The target was a bacterial gamma-glutamylcyclotransferase, or possibly one domain of it, with the sequence: MKGRVMLYGAYGANLNKESMKIRCPDAKPMISFHLKGYRLVFNSVADIVKDPKGTVPIVLWKITKKCEKALDRFEGYPFLYNKIRVQLDIPGAKGKIMLYVMRRKGIAIPPISYFKTIEEGYDDFGLDKTYLYSAKAKASEYQELNLNLARKVGS

The starting design was a 70-residue minibinder: MKELFEVFRFGYSLMLESVKDDPEELEKFLKEWIEFMKKAKKADNDDDRDDILHEYLNLMLKYAPKRFPN

Co-folded model of the target and the binder:
């Protein structure tokens, strides 16, 4: 669809304005909001998973088809990340939005430099970093649990 | 499979651009990339492909710090 503007919801490294400028120079940020029914996780990189009681901070980007093609290359679509579409009806944003979600689910601690890139993105948009730290803490807890299970089986 | 290797080619170009001016990092990256590609070419089932995608992600996070996926 040539020339049509599309809505993209970012929750990870693409919150970082510097990173998005490189990946998608034509993208325009619109609003931030909390997406209900999902929870932020780390599977080395950022992902979201369904959670009826969860919310996740999102920045909505207005993007072109050219931008989406560029993002698809960075995201390794459809092999690393796949797409979901979510209907929004909130002040300032109405319609279907696209988000990237990891094709293979899992929990793994994010690398330090990658995590700092997301922290900067949270700062860029004034987002509540407790969501970010909670997801990282869960990844650390998951790793500790797995190490304990491996020691018991190996014993 | 041809589409998957196009993803890898794109990632290779990003990682190479990131390390090209540091001879020590370039040599380390190229050695790891050659070993990765040997594994990727041998992948012949869904589990192998998932494993090589995970390894690819780790290489991107290591060598292309400003080009991370999502």

The site on the target combined nonpolar side chains (Val45, Phe74, Phe79, Leu80), a group of tyrosines (Tyr8, Tyr11, Tyr81, Tyr114) and charged residues such as Arg23, Glu75 and Arg104. The binder met it with its first and third helices and its C-terminal loop. All structures and effects on binding described here were computed rather than measured, and are at best plausible estimates. Each mutant was built on and compared with the best design so far, termed the reference.

The interaction made by the E3M and D50Y mutant was predicted to lose strength against the starting design. Binder Met3 still lay against target Phe79, and binder Tyr50 against target Arg104, so the contacts offered no clear explanation. Removing a carboxylate beside an arginine may have cost some electrostatic attraction.

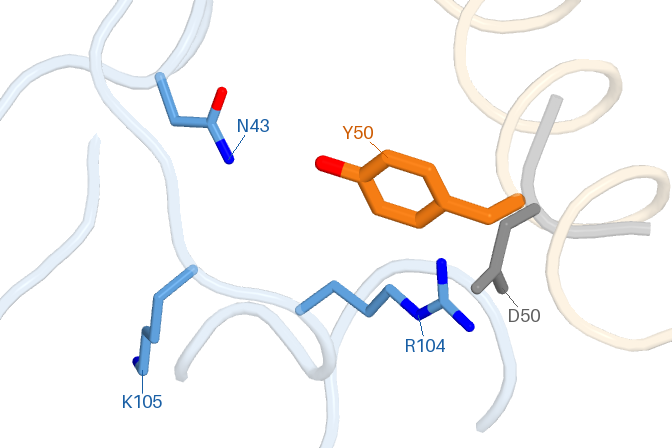
D50Y is shown with target Arg104 and Lys105, with the old side chain in gray, the new one in orange and target residues in blue. Here and below, any dashes link polar atoms that lie close in one sampled model; the text follows the consensus of the predictions, so the two can differ.

For K66R with L67 replacing arginine (R67L), predicted binding improved. Binder Lys66 had only grazed target Arg23, whereas both new residues formed backbone hydrogen bonds to it. Binder positions 67 and 68 gave up contacts with target Phe74 and Tyr114, respectively, while binder Pro65 reached target Ser113. The loop seemed to have settled differently, and both changes entered the reference.

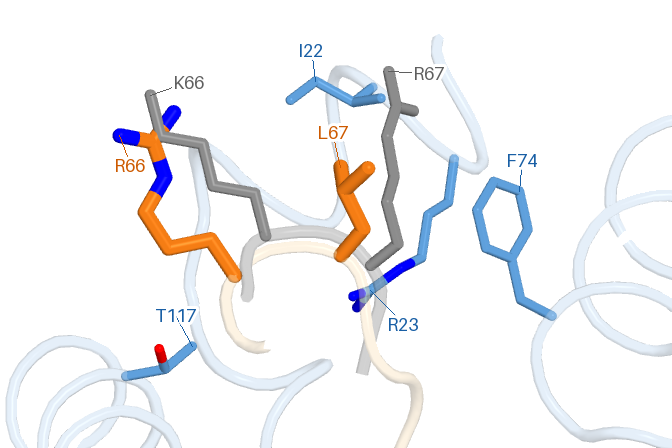
K66R and R67L are shown with target Ile22, Arg23 and Phe74.

Computationally, the binder carrying E3F and L14D bound far less favorably than the reference. Binder Glu3 had rested on target Phe79 and binder Leu14 on target Phe74, but the mutant could not be placed reliably. A charge beside the Phe74 ring was one plausible cause.

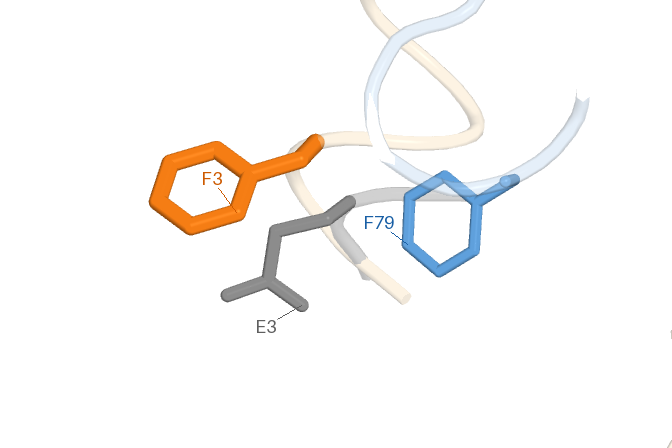
E3F is shown with target Phe79.

After L4W, F10E and L53S, the binder showed a large loss in predicted affinity. The original side chains had together covered target Arg73, Phe74, Phe79 and Leu80, and no dependable pose emerged for their replacements. Added bulk, a new charge and lost hydrophobic surface could each have disrupted this largely nonpolar contact.

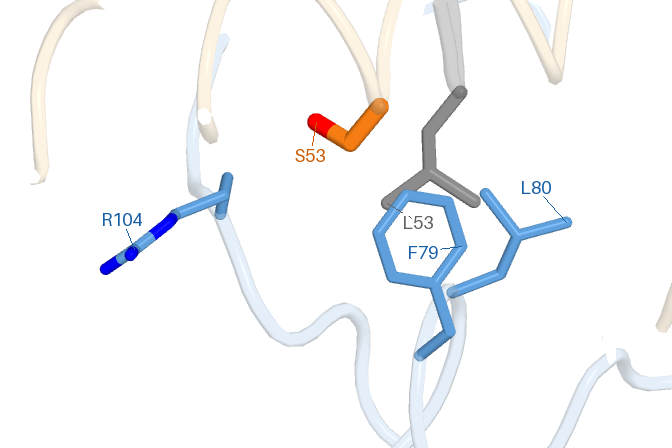
L53S is shown with target Phe79, Leu80 and Arg104.

Swapping in F68Y and P69G left modelled binding about level with the reference. Binder Tyr68 retained the contact with target Val45 and the backbone hydrogen bond to target Arg23. Binder position 69 traded packing on target Glu75 for its own backbone bond to that arginine, perhaps an even exchange. Neither change was kept.

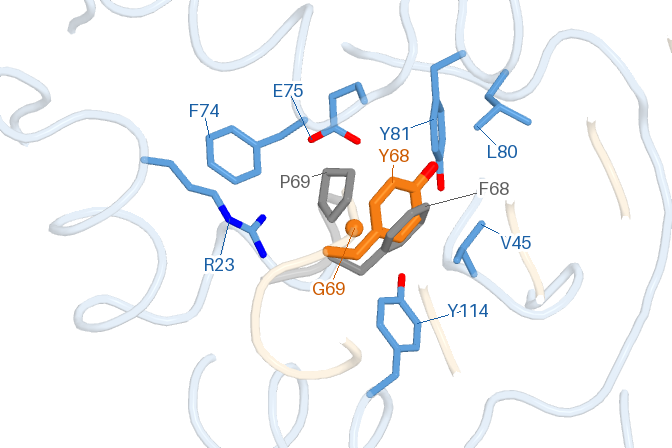
F68Y and P69G are shown with target Arg23, Val45 and Glu75.

The computed interaction weakened with R66F and N70L. Binder Phe66 exchanged a backbone bond to target Arg23 for packing on target Glu18, Ser19 and Ile22. Binder Leu70 lost the hydrogen bonds that asparagine had made with target Tyr11, Ala13 and Glu75, suggesting that this polar environment suited an amide better than a hydrocarbon.

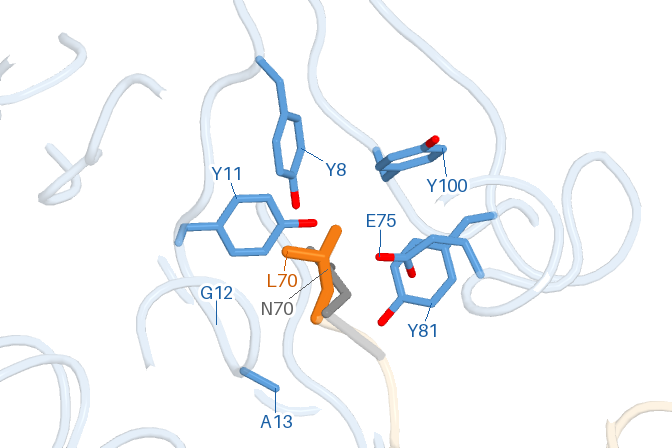
N70L is shown with target Tyr11, Ala13, Glu75 and Tyr81.

For V7L, P69F and N70Q, predicted binding was essentially unchanged, and the reference stood. Binder Leu7, like valine, touched target Gly76 and Phe79. Binder Phe69 reached beyond target Glu75 to Val45, Leu80 and Tyr81, while the side-chain hydrogen bond from binder position 70 moved from target Tyr11 to Tyr8. The broader packing brought no net benefit in this combination.

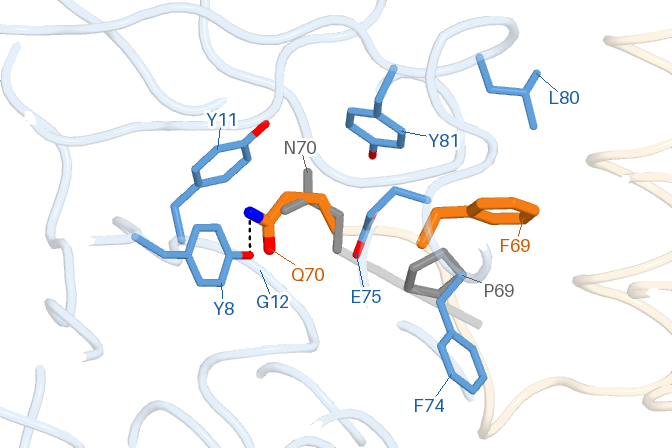
N70Q and P69F are shown with target Tyr8, Tyr11, Leu80 and Tyr81.

Computationally, the binder carrying H54D and P69F bound comparably to the reference and was not retained. Binder Asp54 formed a salt bridge with target Arg104, which histidine had scarcely reached, and binder Phe69 lay against target Val45, Leu80, Tyr81 and Tyr114. These apparently useful contacts left the neutral result unexplained.

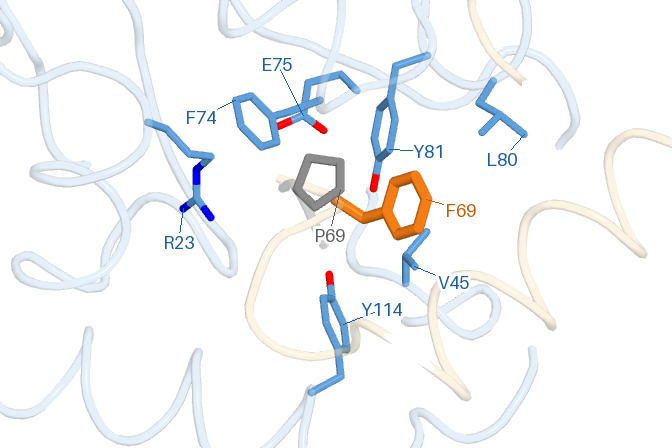
P69F is shown with target Val45, Leu80, Tyr81 and Tyr114.

After E3D and P69K, expected affinity fell. The shorter binder Asp3 nearly lost touch with target Phe79, and binder Lys69, in place of a proline resting on target Glu75, brought a positive charge near target Arg23. Repulsion may have displaced the loop, since binder Asn70 also lost its hydrogen bonds to target Tyr11 and Ala13.

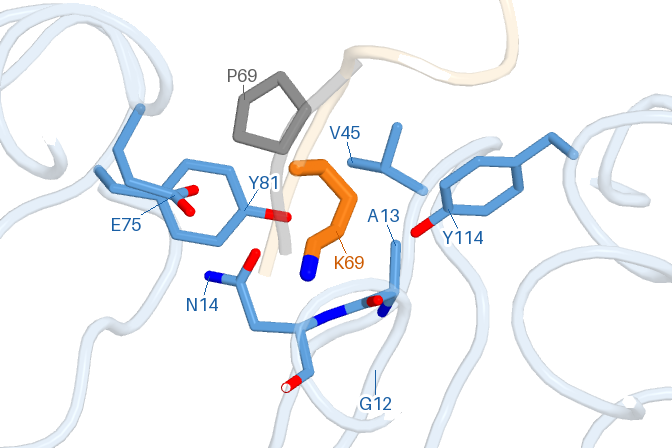
P69K is shown with target Ala13, Glu75 and Tyr81.

Swapping in L14V, P69F and N70Q gave a stronger predicted binder, which became the reference. Binder Val14 stayed on target Phe74, binder Phe69 spread across target Val45, Glu75, Leu80 and Tyr81, and binder Gln70 hydrogen-bonded to target Tyr8 and Asn14. Nearby, binder Arg66, Leu67 and Phe68 gained contacts with target Ser19, Ile22 and Phe74, respectively. The same two loop changes had been neutral alongside V7L, so the result apparently depended on the accompanying change in the first helix.

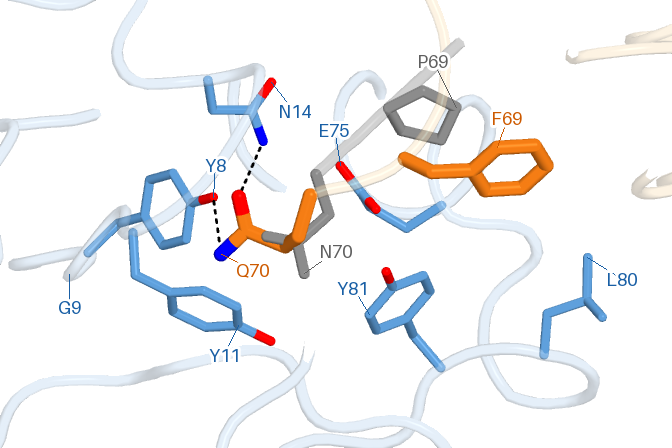
N70Q and P69F are shown with target Tyr8, Asn14, Leu80 and Tyr81.

The modelled interaction of the F68K and F69H mutant was far weaker than that of the reference. The binder's two phenylalanines had covered target Phe74 and the surface around target Leu80, but neither replacement held a stable contact. Binder Leu67 also left target Ile22 and Arg23, suggesting that the hydrophobic rings had helped to position the loop.

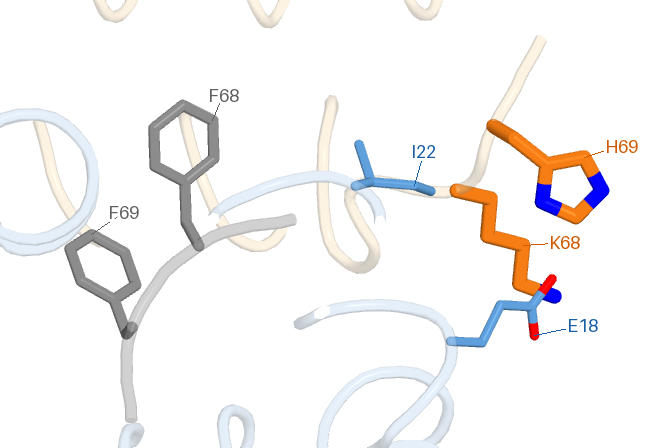
F69H and F68K are shown with target Glu18 and Ile22, with the old binder superimposed on the new pose.

For L67R and Q70N, both returns to starting residues, predicted binding deteriorated. Binder Arg67 kept the backbone bond to target Arg23 but lost leucine's packing on target Ile22, and binder Val14 parted from target Phe74. Because binder Asn70 remained extensively hydrogen-bonded, the lost nonpolar contacts seemed the likelier cause, although the two changes were not separated.

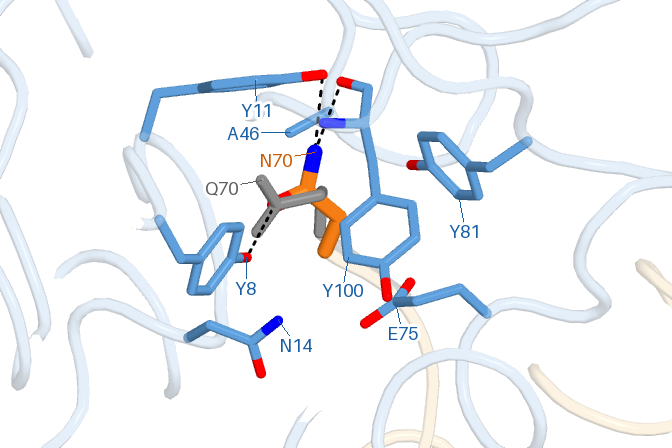
Q70N is shown with target Tyr8, Tyr11, Tyr81 and Tyr100.

Computationally, the binder carrying M1S, F10I and R66I bound much less favorably than the reference. Binder Arg66 had formed salt bridges with target Glu18 and Glu120 and a hydrogen bond to target Thr117, none of which an isoleucine side chain could supply. Binder positions 1 and 10 also lost target Phe79 and Phe74, respectively, so both charge pairing and packing may have contributed.

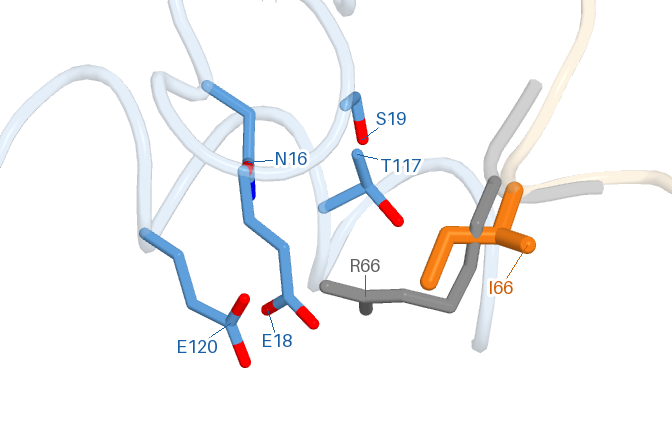
R66I is shown with target Glu18, Thr117 and Glu120.

After L57V and L67S, the binder showed a loss in predicted affinity. Binder position 57 shifted from target Val45 to Leu80, and binder Ser67 kept its backbone bond but no longer touched target Ile22. As in the L67R mutant, binder Val14 and Arg66 lost contacts with target Phe74 and Ser19, consistent with Leu67 helping to seat the binder.

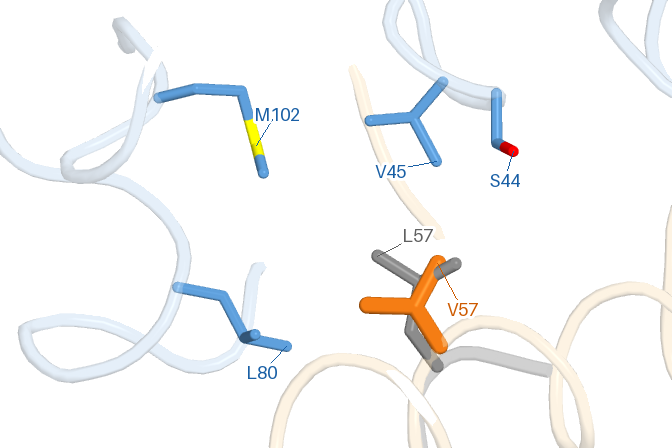
L57V is shown with target Val45 and Leu80.

Swapping in L53I and F69R produced a far weaker binder in the prediction. Binder Ile53 preserved the contacts with target Phe79 and Leu80, whereas binder Arg69 retained only target Glu75, abandoning Val45, Leu80 and Tyr81. A cation probably fitted poorly here, as the P69K mutant had also suggested.

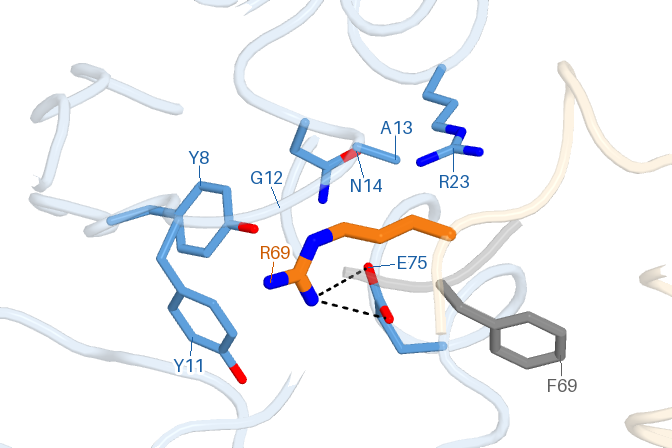
F69R is shown with target Tyr11, Arg23 and Glu75.

The interaction made by the D47G and H54D mutant was predicted to gain strength, and both changes were kept. Binder Asp54 formed a salt bridge with target Arg104 where histidine had made no lasting contact, and binder Asp50 gained a backbone bond to the same arginine. Charge pairing was an attractive explanation, but H54D had been neutral alongside P69F in an earlier background. Binder position 47 held no stable contact before or after, yet might have acted indirectly.

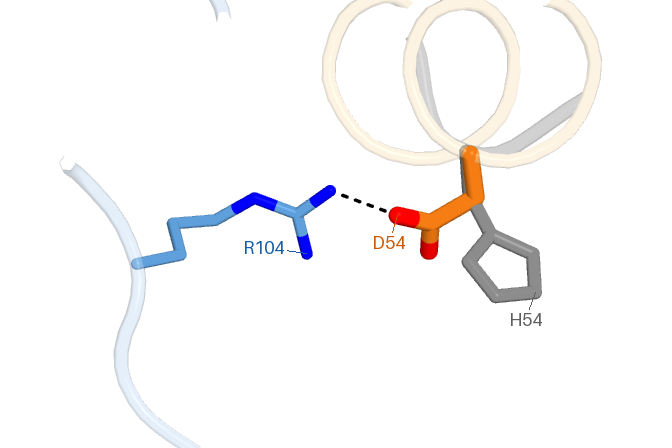
H54D is shown with target Arg104.

The best design overall thus carried L14V, D47G, H54D, K66R, R67L, P69F and N70Q. It was predicted to bind far better than the starting design, through a confidently modelled interface, and had the sequence: MKELFEVFRFGYSVMLESVKDDPEELEKFLKEWIEFMKKAKKADNDGDRDDILDEYLNLMLKYAPRLFFQ

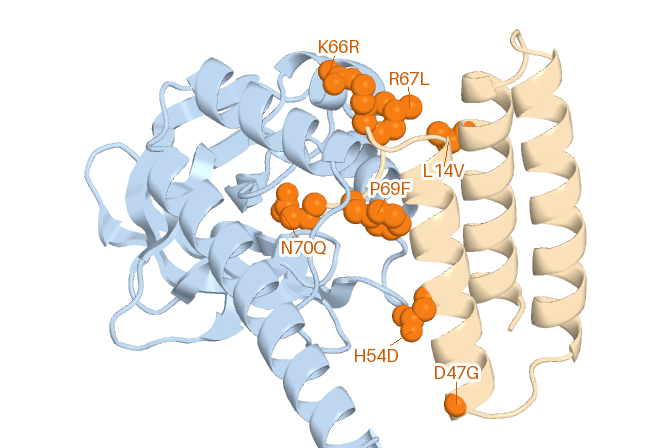
The whole final complex is shown with the target in pale blue, the binder in pale orange and side chains differing from the start as orange spheres.

Taken together, the predictions favored a binder whose C-terminal loop matched several kinds of chemistry. It carried arginine at 66 for target Glu18 and Glu120, leucine at 67 for target Ile22, aromatic rings at 68 and 69 for target Phe74, Val45, Leu80 and Tyr81, and an amide at 70 among the target's tyrosines. On the binder's helices, they favored hydrophobic side chains at 4, 7, 10, 14, 53, 57 and 61, with aspartates at 50 and 54 facing the target's Arg103 and Arg104 patch. Predicted binding suffered in mutants that placed a cation at 68 or 69, an acid at 10 or 14, or leucine at 70, or that removed Arg66 or Leu67. Since every mutant combined changes, these preferences for individual positions remained inferences.